The target was an ESAT-6-like protein from Paenibacillus.

Target sequence: MSGRIEVSPEELRRAAADIRSGSDYGGELVARMSQIIETLNAEWEGVSQQRFRTEAEETKAQLVNFIQMMNSMEQELMSIAARFAEADGQ

Starting minibinder sequence: MRRKRRELMKRLENLLDSVRKQKRIIERIDESLEDLVDEPTEDEDAREEFKEFYNRTRLKTFLNILERLEKLLEEEIEEIEE

Here is the predicted structure of the unmutated complex.
Amino acid sequence: MSGRIEVSPEELRRAAADIRSGSDYGGELVARMSQIIETLNAEWEGVSQQRFRTEAEETKAQLVNFIQMMNSMEQELMSIAARFAEADGQ
Amino acid sequence: MRRKRRELMKRLENLLDSVRKQKRIIERIDESLEDLVDEPTEDEDAREEFKEFYNRTRLKTFLNILERLEKLLEEEIEEIEE
């Protein structure tokens, strides 16, 4: 039986690429949140708008932190894939 | 004025759709990584390495944040509609 597929470097690299795509999409999501928050700040209304802005800003900060974590995940997974490619040999 | 409110509503609905798409992306990533941890392997060191990596990802926490954002947007949209 040539080649084992149980832990494939290609599967790890595919997962890393998916993580990268998810991180990129998250960045676009944060940008859209920022634009909406800015619009609401300029046109502000009632108490519900203040609550929304406060919670949205808090959630955005958490999303930014998570996007940074996803970028680190992508890099770490690529490093793991490289090590498995070396160990796999053939 | 009604045009500006309509445009804000559309932007909020588009953001909500984007949040829902992000949730599905993260769910698929979480499932994919979980499958890698569970794959049959004789290499216990490799399994433990993936398990530690997966545990550090905190993807379920990310999903919880996205679910909170989803609810926040739904409530705001509902409030603007009155």

All structures and outcomes here came from comparing computed predictions, and none was measured.

The first candidate, with binder edits I65L and E76M, showed essentially unchanged predicted binding. In helix 3, L65 kept isoleucine's contacts with target Q62 and L63 and added T59 and F66, while M76 reached target L40 as well as F52. Other contacts came and went, possibly cancelling these gains. The starting design remained the incumbent.

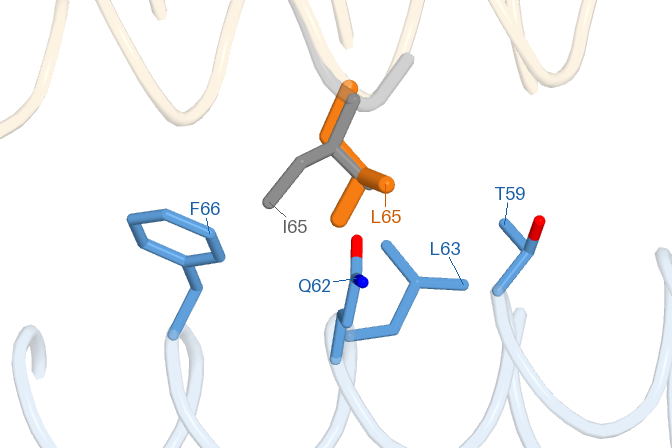
I65L is shown with target T59, Q62, L63 and F66, with the old side chain gray, the new one orange and target residues blue. Here and below, any dashes link polar atoms that lie close in one sampled model; a bond that most other predictions lack is treated as absent in the text.

With F53K and L69M, the binder was predicted to hold the target less firmly. F53 in helix 2 had covered target M73, E76, L77 and I80, and lysine gave up the last two. M69 kept its neighbours and added target A56. Losing nonpolar cover at binder position 53 seemed the likelier cause, though it was not isolated.

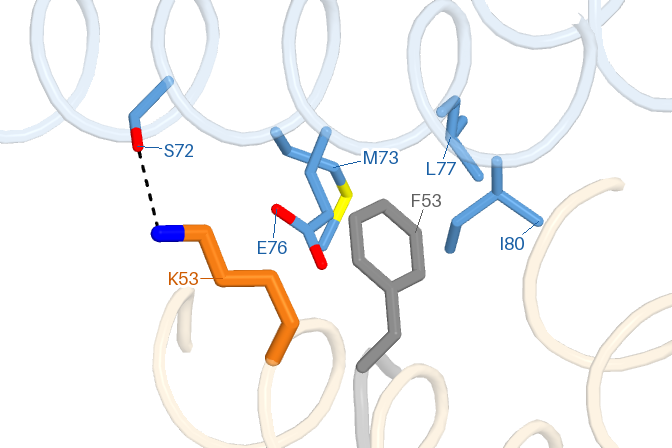
F53K is shown with target S72, M73, E76, L77 and I80.

The candidate carrying R11W and E39Y was classed as preserving predicted affinity and was not kept. In helix 1, W11 stayed against target I36 but lost arginine's hydrogen bonds to target T39 and the Q35 backbone. In the loop, Y39 removed a negative charge near target E11 and met I5 and E6. A loss and a gain may have offset each other.

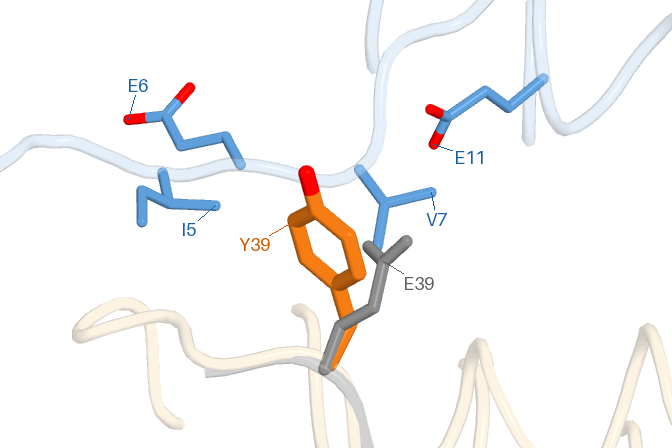
E39Y is shown with target I5, E6, V7 and E11.

Modelling T57F with F62I suggested poorer binding. F57 extended from target M73 to M69 and S72, but I62 retained only target F66, where phenylalanine had also reached L63 and M70. Binder R68 also lost its hydrogen bond to target Q62. The added ring in helix 2 apparently did not make up for the losses along helix 3.

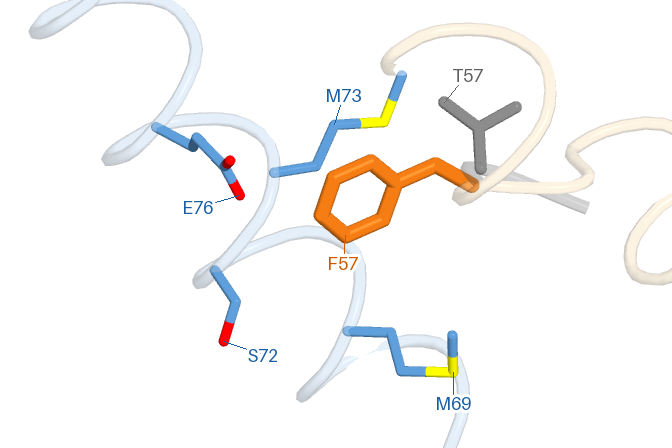
T57F is shown with target M69, S72, M73 and E76.

Judged against the incumbent, N14E with I65H made no clear change to predicted binding, and neither was kept. Binder N14 had only grazed target R32, and glutamate found no lasting partner. H65 stayed beside target Q62 and exchanged L63 for F66, while binder R68 lost its hydrogen bond to target Q62. Position 65 seemed to tolerate a more polar side chain.

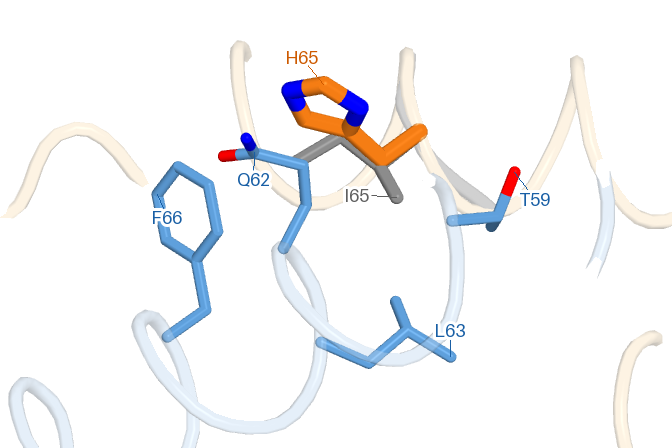
I65H is shown with target T59, Q62, L63 and F66.

The Q22L and I65L candidate showed improved predicted binding and became the incumbent. In helix 1, L22 gave up glutamine's hydrogen bonds to the backbone of target G22 and G26 but stayed against Y25 and L29. Leucine may suit this largely nonpolar patch because burying an amide costs its interactions with water. L65 again spanned target T59, Q62, L63 and F66. Since I65L had been neutral alongside E76M, Q22L was the likelier contributor, but only the pair was shown to help.

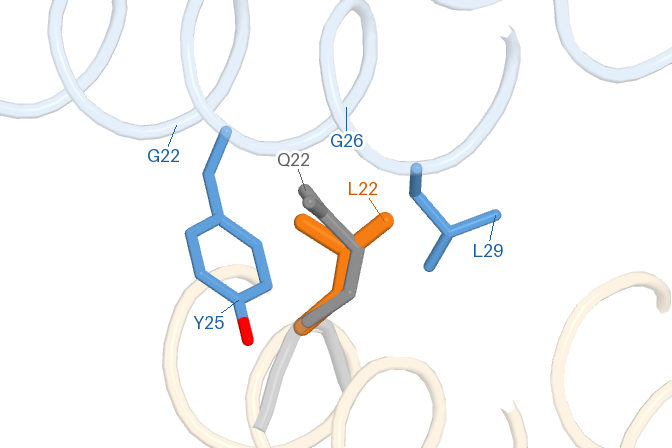
Q22L is shown with target G22, Y25, G26 and L29.

With E39R and L69F, the binder was expected to hold the target about as firmly, so the incumbent stood. R39 kept the contact with target V7 and replaced a like-charge approach to E11 with a salt bridge. F69 met the same target M33 and T59 as leucine, while binder L72 lost target A56. Any benefit from the charge reversal may have been offset by crowding in helix 3.

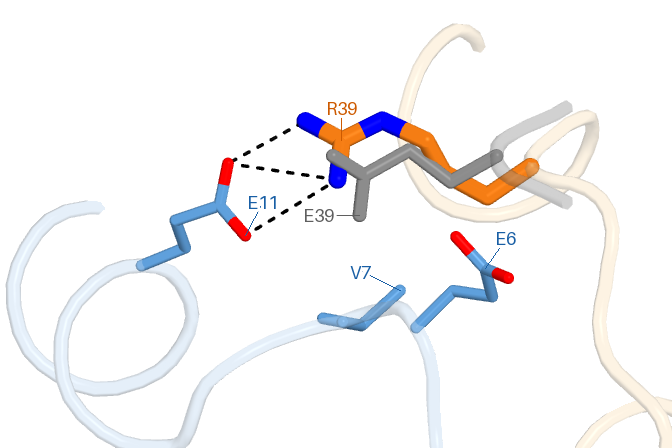
E39R is shown with target E6, V7 and E11.

The pairing of L36Y and F62L was classed as lowering predicted affinity. Late in helix 1, Y36 added a hydrogen bond to the backbone of target E11 and a contact with target L12. L62, like the earlier isoleucine, kept target F66 and lost L63 and M70. The cost could have come from that loss, from accommodating tyrosine, or from both.

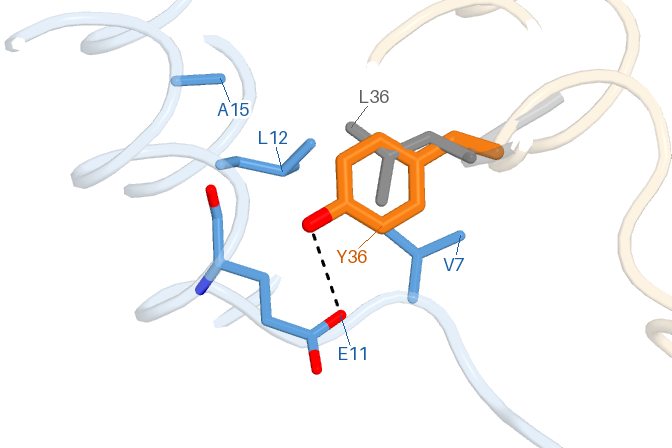
L36Y is shown with target V7, E11, L12 and A15.

Modelling S32I with L72W suggested much poorer binding. I32 reached target R14, where serine had had no stable partner. L72 had sat against target F52, E55 and A56; tryptophan gained a hydrogen bond to E55 but lost A56, and the distant binder L22 lost target L29. An oversized ring may have shifted how the helices sat together, although neither edit was tested alone.

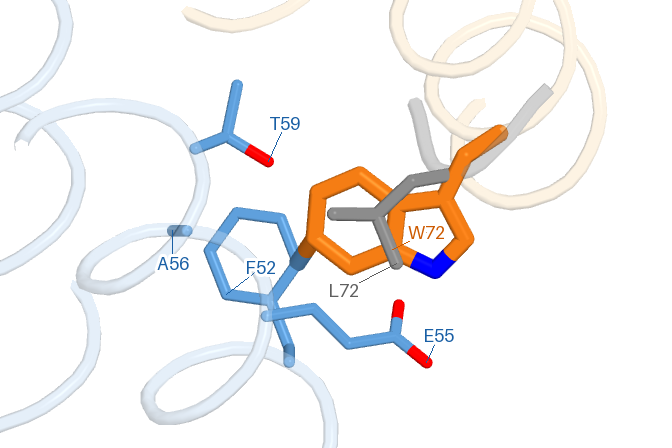
L72W is shown with target F52, E55, A56 and T59.

Against the incumbent, L69F with E76M diminished predicted binding. F69 gained target A56 as binder L72 lost it, and M76 stayed on target F52 but gave up glutamate's hydrogen bond to Q49. New polar links from binder E75 and E79 to target R51 and S48 did not rescue the pair. Crowding and the lost hydrogen bond were both plausible causes.

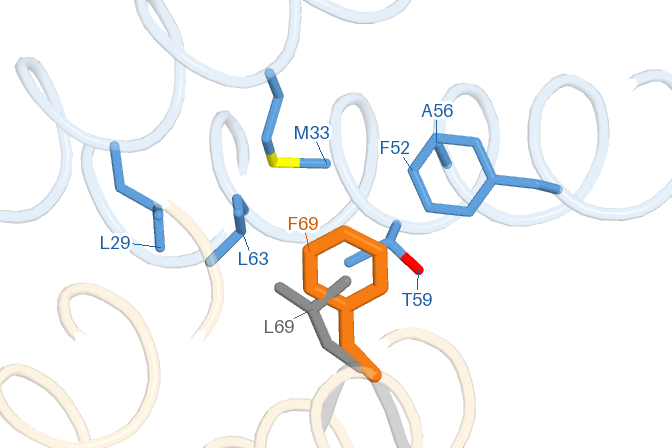
L69F is shown with target L29, M33, F52, A56, T59 and L63.

The N14K and L33Y candidate showed greatly reduced predicted binding. K14, like asparagine, only brushed target R32. Binder L33 had lightly touched target A15, M73 and L77, whereas tyrosine pressed against I19, M73 and L77. Meanwhile binder F53 lost target I80, and binder R11 lost its bond to the target Q35 backbone. The bulky, polar-tipped ring may have acted as a wedge in a nonpolar seam.

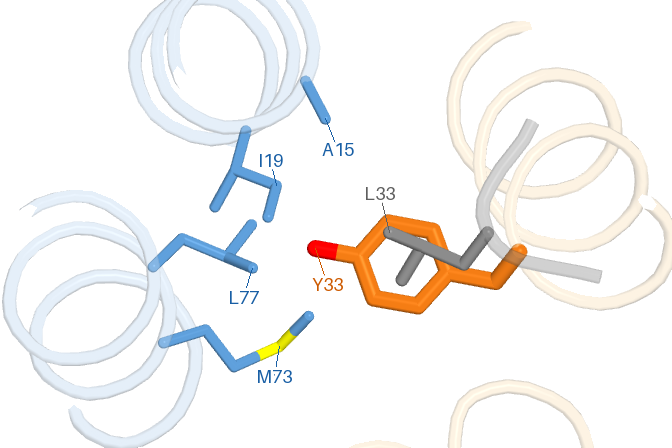
L33Y is shown with target A15, I19, M73 and L77.

With T57F and T61V, the modelled binder held the target about as firmly, and neither edit was carried forward. F57 again added target M69 and S72, and V61 rested on target F66 as threonine had. Tolerance of T57F here pointed toward F62I as the likelier liability in their earlier pairing.

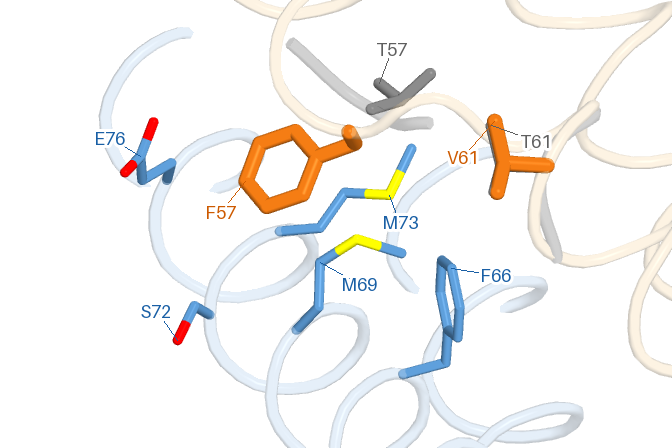
T57F and T61V are shown with target F66, M69, S72, M73 and E76.

The L22M and D43E candidate was classed as preserving predicted affinity, leaving the incumbent in place. M22 kept target Y25 and L29 and added G26, consistent with a patch that accepts either nonpolar side chain. In the loop, D43 had only skimmed target I5, and glutamate made no persistent contact.

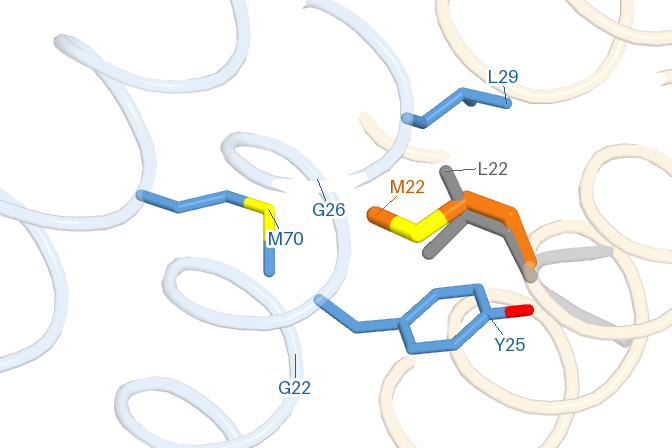
L22M is shown with target G22, Y25, G26, L29 and M70.

Modelling E39R with A46N suggested better binding, and both edits joined Q22L and I65L in the incumbent. R39 again formed a salt bridge with target E11. In helix 2, N46 kept alanine's contact with target F84, lay against R83 and hydrogen-bonded to its backbone; binder E49 also gained packing against that arginine. Complementary charge and a new backbone anchor plausibly worked together, but their shares were not separated.

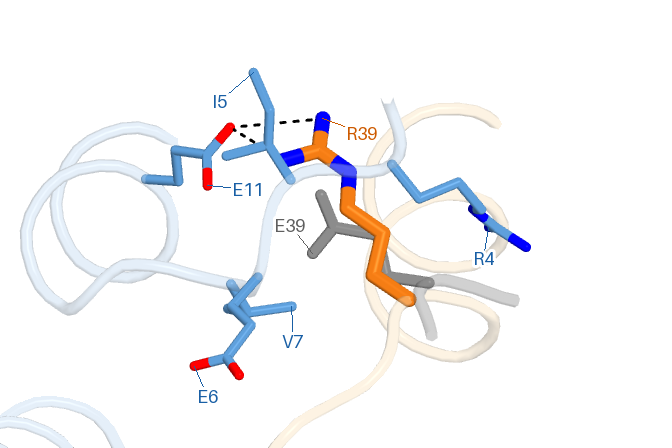
E39R is shown with target R4, I5, E6, V7 and E11.

Judged against the new incumbent, S18E with V19T left predicted binding about the same and was set aside. E18 replaced serine's hydrogen bond to target R32 with a salt bridge but lost L29, and T19 touched target L29 more faintly than valine had. The charge pair may have been paid for in nonpolar contact.

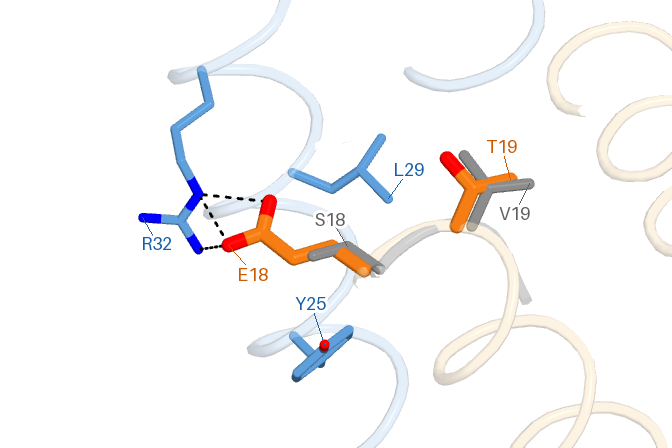
S18E and V19T are shown with target Y25, L29 and R32.

The N14K and F62L candidate showed roughly unchanged predicted binding and was not adopted. K14 had no regular partner, and L62 again lost target L63 and M70 while keeping F66. The contacts did not explain why that loss was tolerated. Although the incumbent had changed, the result shifted suspicion toward L36Y and L33Y in the earlier pairings.

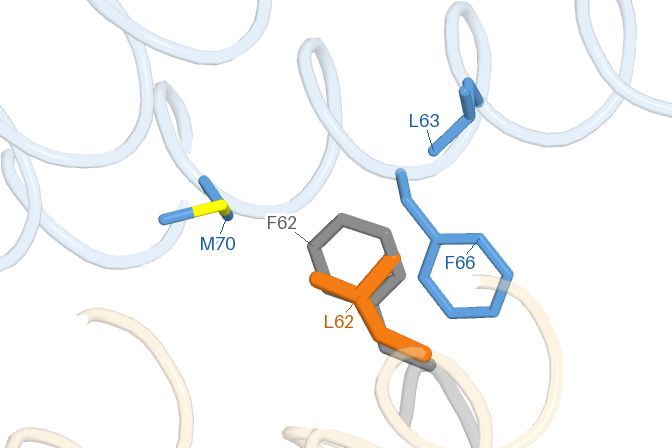
F62L is shown with target L63, F66 and M70.

With R2S and F50L, the binder was predicted to hold the target about as firmly, so neither was kept. Position 2 made no sustained contact in either form. L50 kept target L12 and F84 and traded L77 for V7. Binder T41 and E42 gained hydrogen bonds to target E6, perhaps balancing the loss of binder N46's bond to target R83.

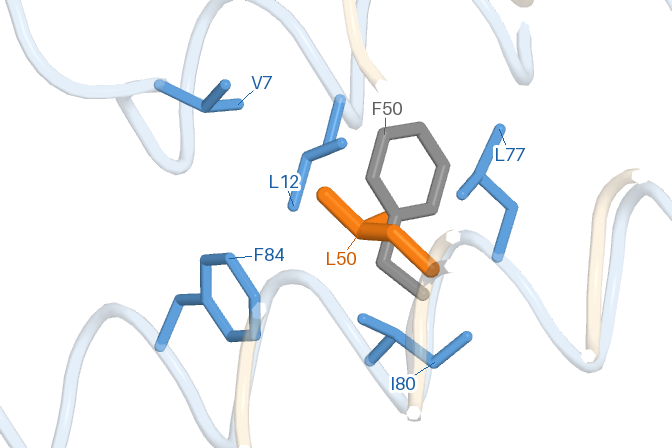
F50L is shown with target V7, L12, L77, I80 and F84.

The best design overall carried Q22L, E39R, A46N and L65 from the I65L edit. It was predicted to bind better than the start, with a confidently modelled interface.

Final sequence: MRRKRRELMKRLENLLDSVRKLKRIIERIDESLEDLVDRPTEDEDNREEFKEFYNRTRLKTFLNLLERLEKLLEEEIEEIEE

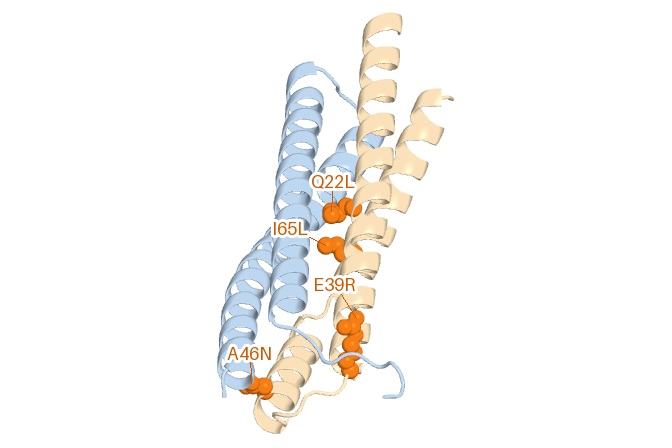
The final complex is shown with the target pale blue, the binder pale orange and side chains that differ from the start as orange spheres.

The predictions favored a nonpolar face spread across all three binder helices. In helix 1, binder L8, L12 and L15 covered target L40, I36, M33 and L29, though they were never varied, and leucine or methionine at 22 suited target Y25 and L29. In helix 2, phenylalanine at 53 was worth retaining over target M73, L77 and I80, while position 50 accepted leucine. In helix 3, the best design used leucines at 65, 69 and 72 along the target stretch from F52 to F66. Binder F62 reached more of the target than its replacements, although leucine was tolerated in one setting.

Around that face, the predictions favored binder arginine at 39 opposite target E11, together with asparagine at 46 bonding to the target R83 backbone. They disfavored candidates with lysine at binder position 53, isoleucine at 62 or tyrosine at 36, and most strongly those with tyrosine at 33 or tryptophan at 72; phenylalanine at 69 never accompanied a gain. These cautions all rested on paired edits, but together they favored matching polarity and charge over adding aromatic bulk for extra contacts.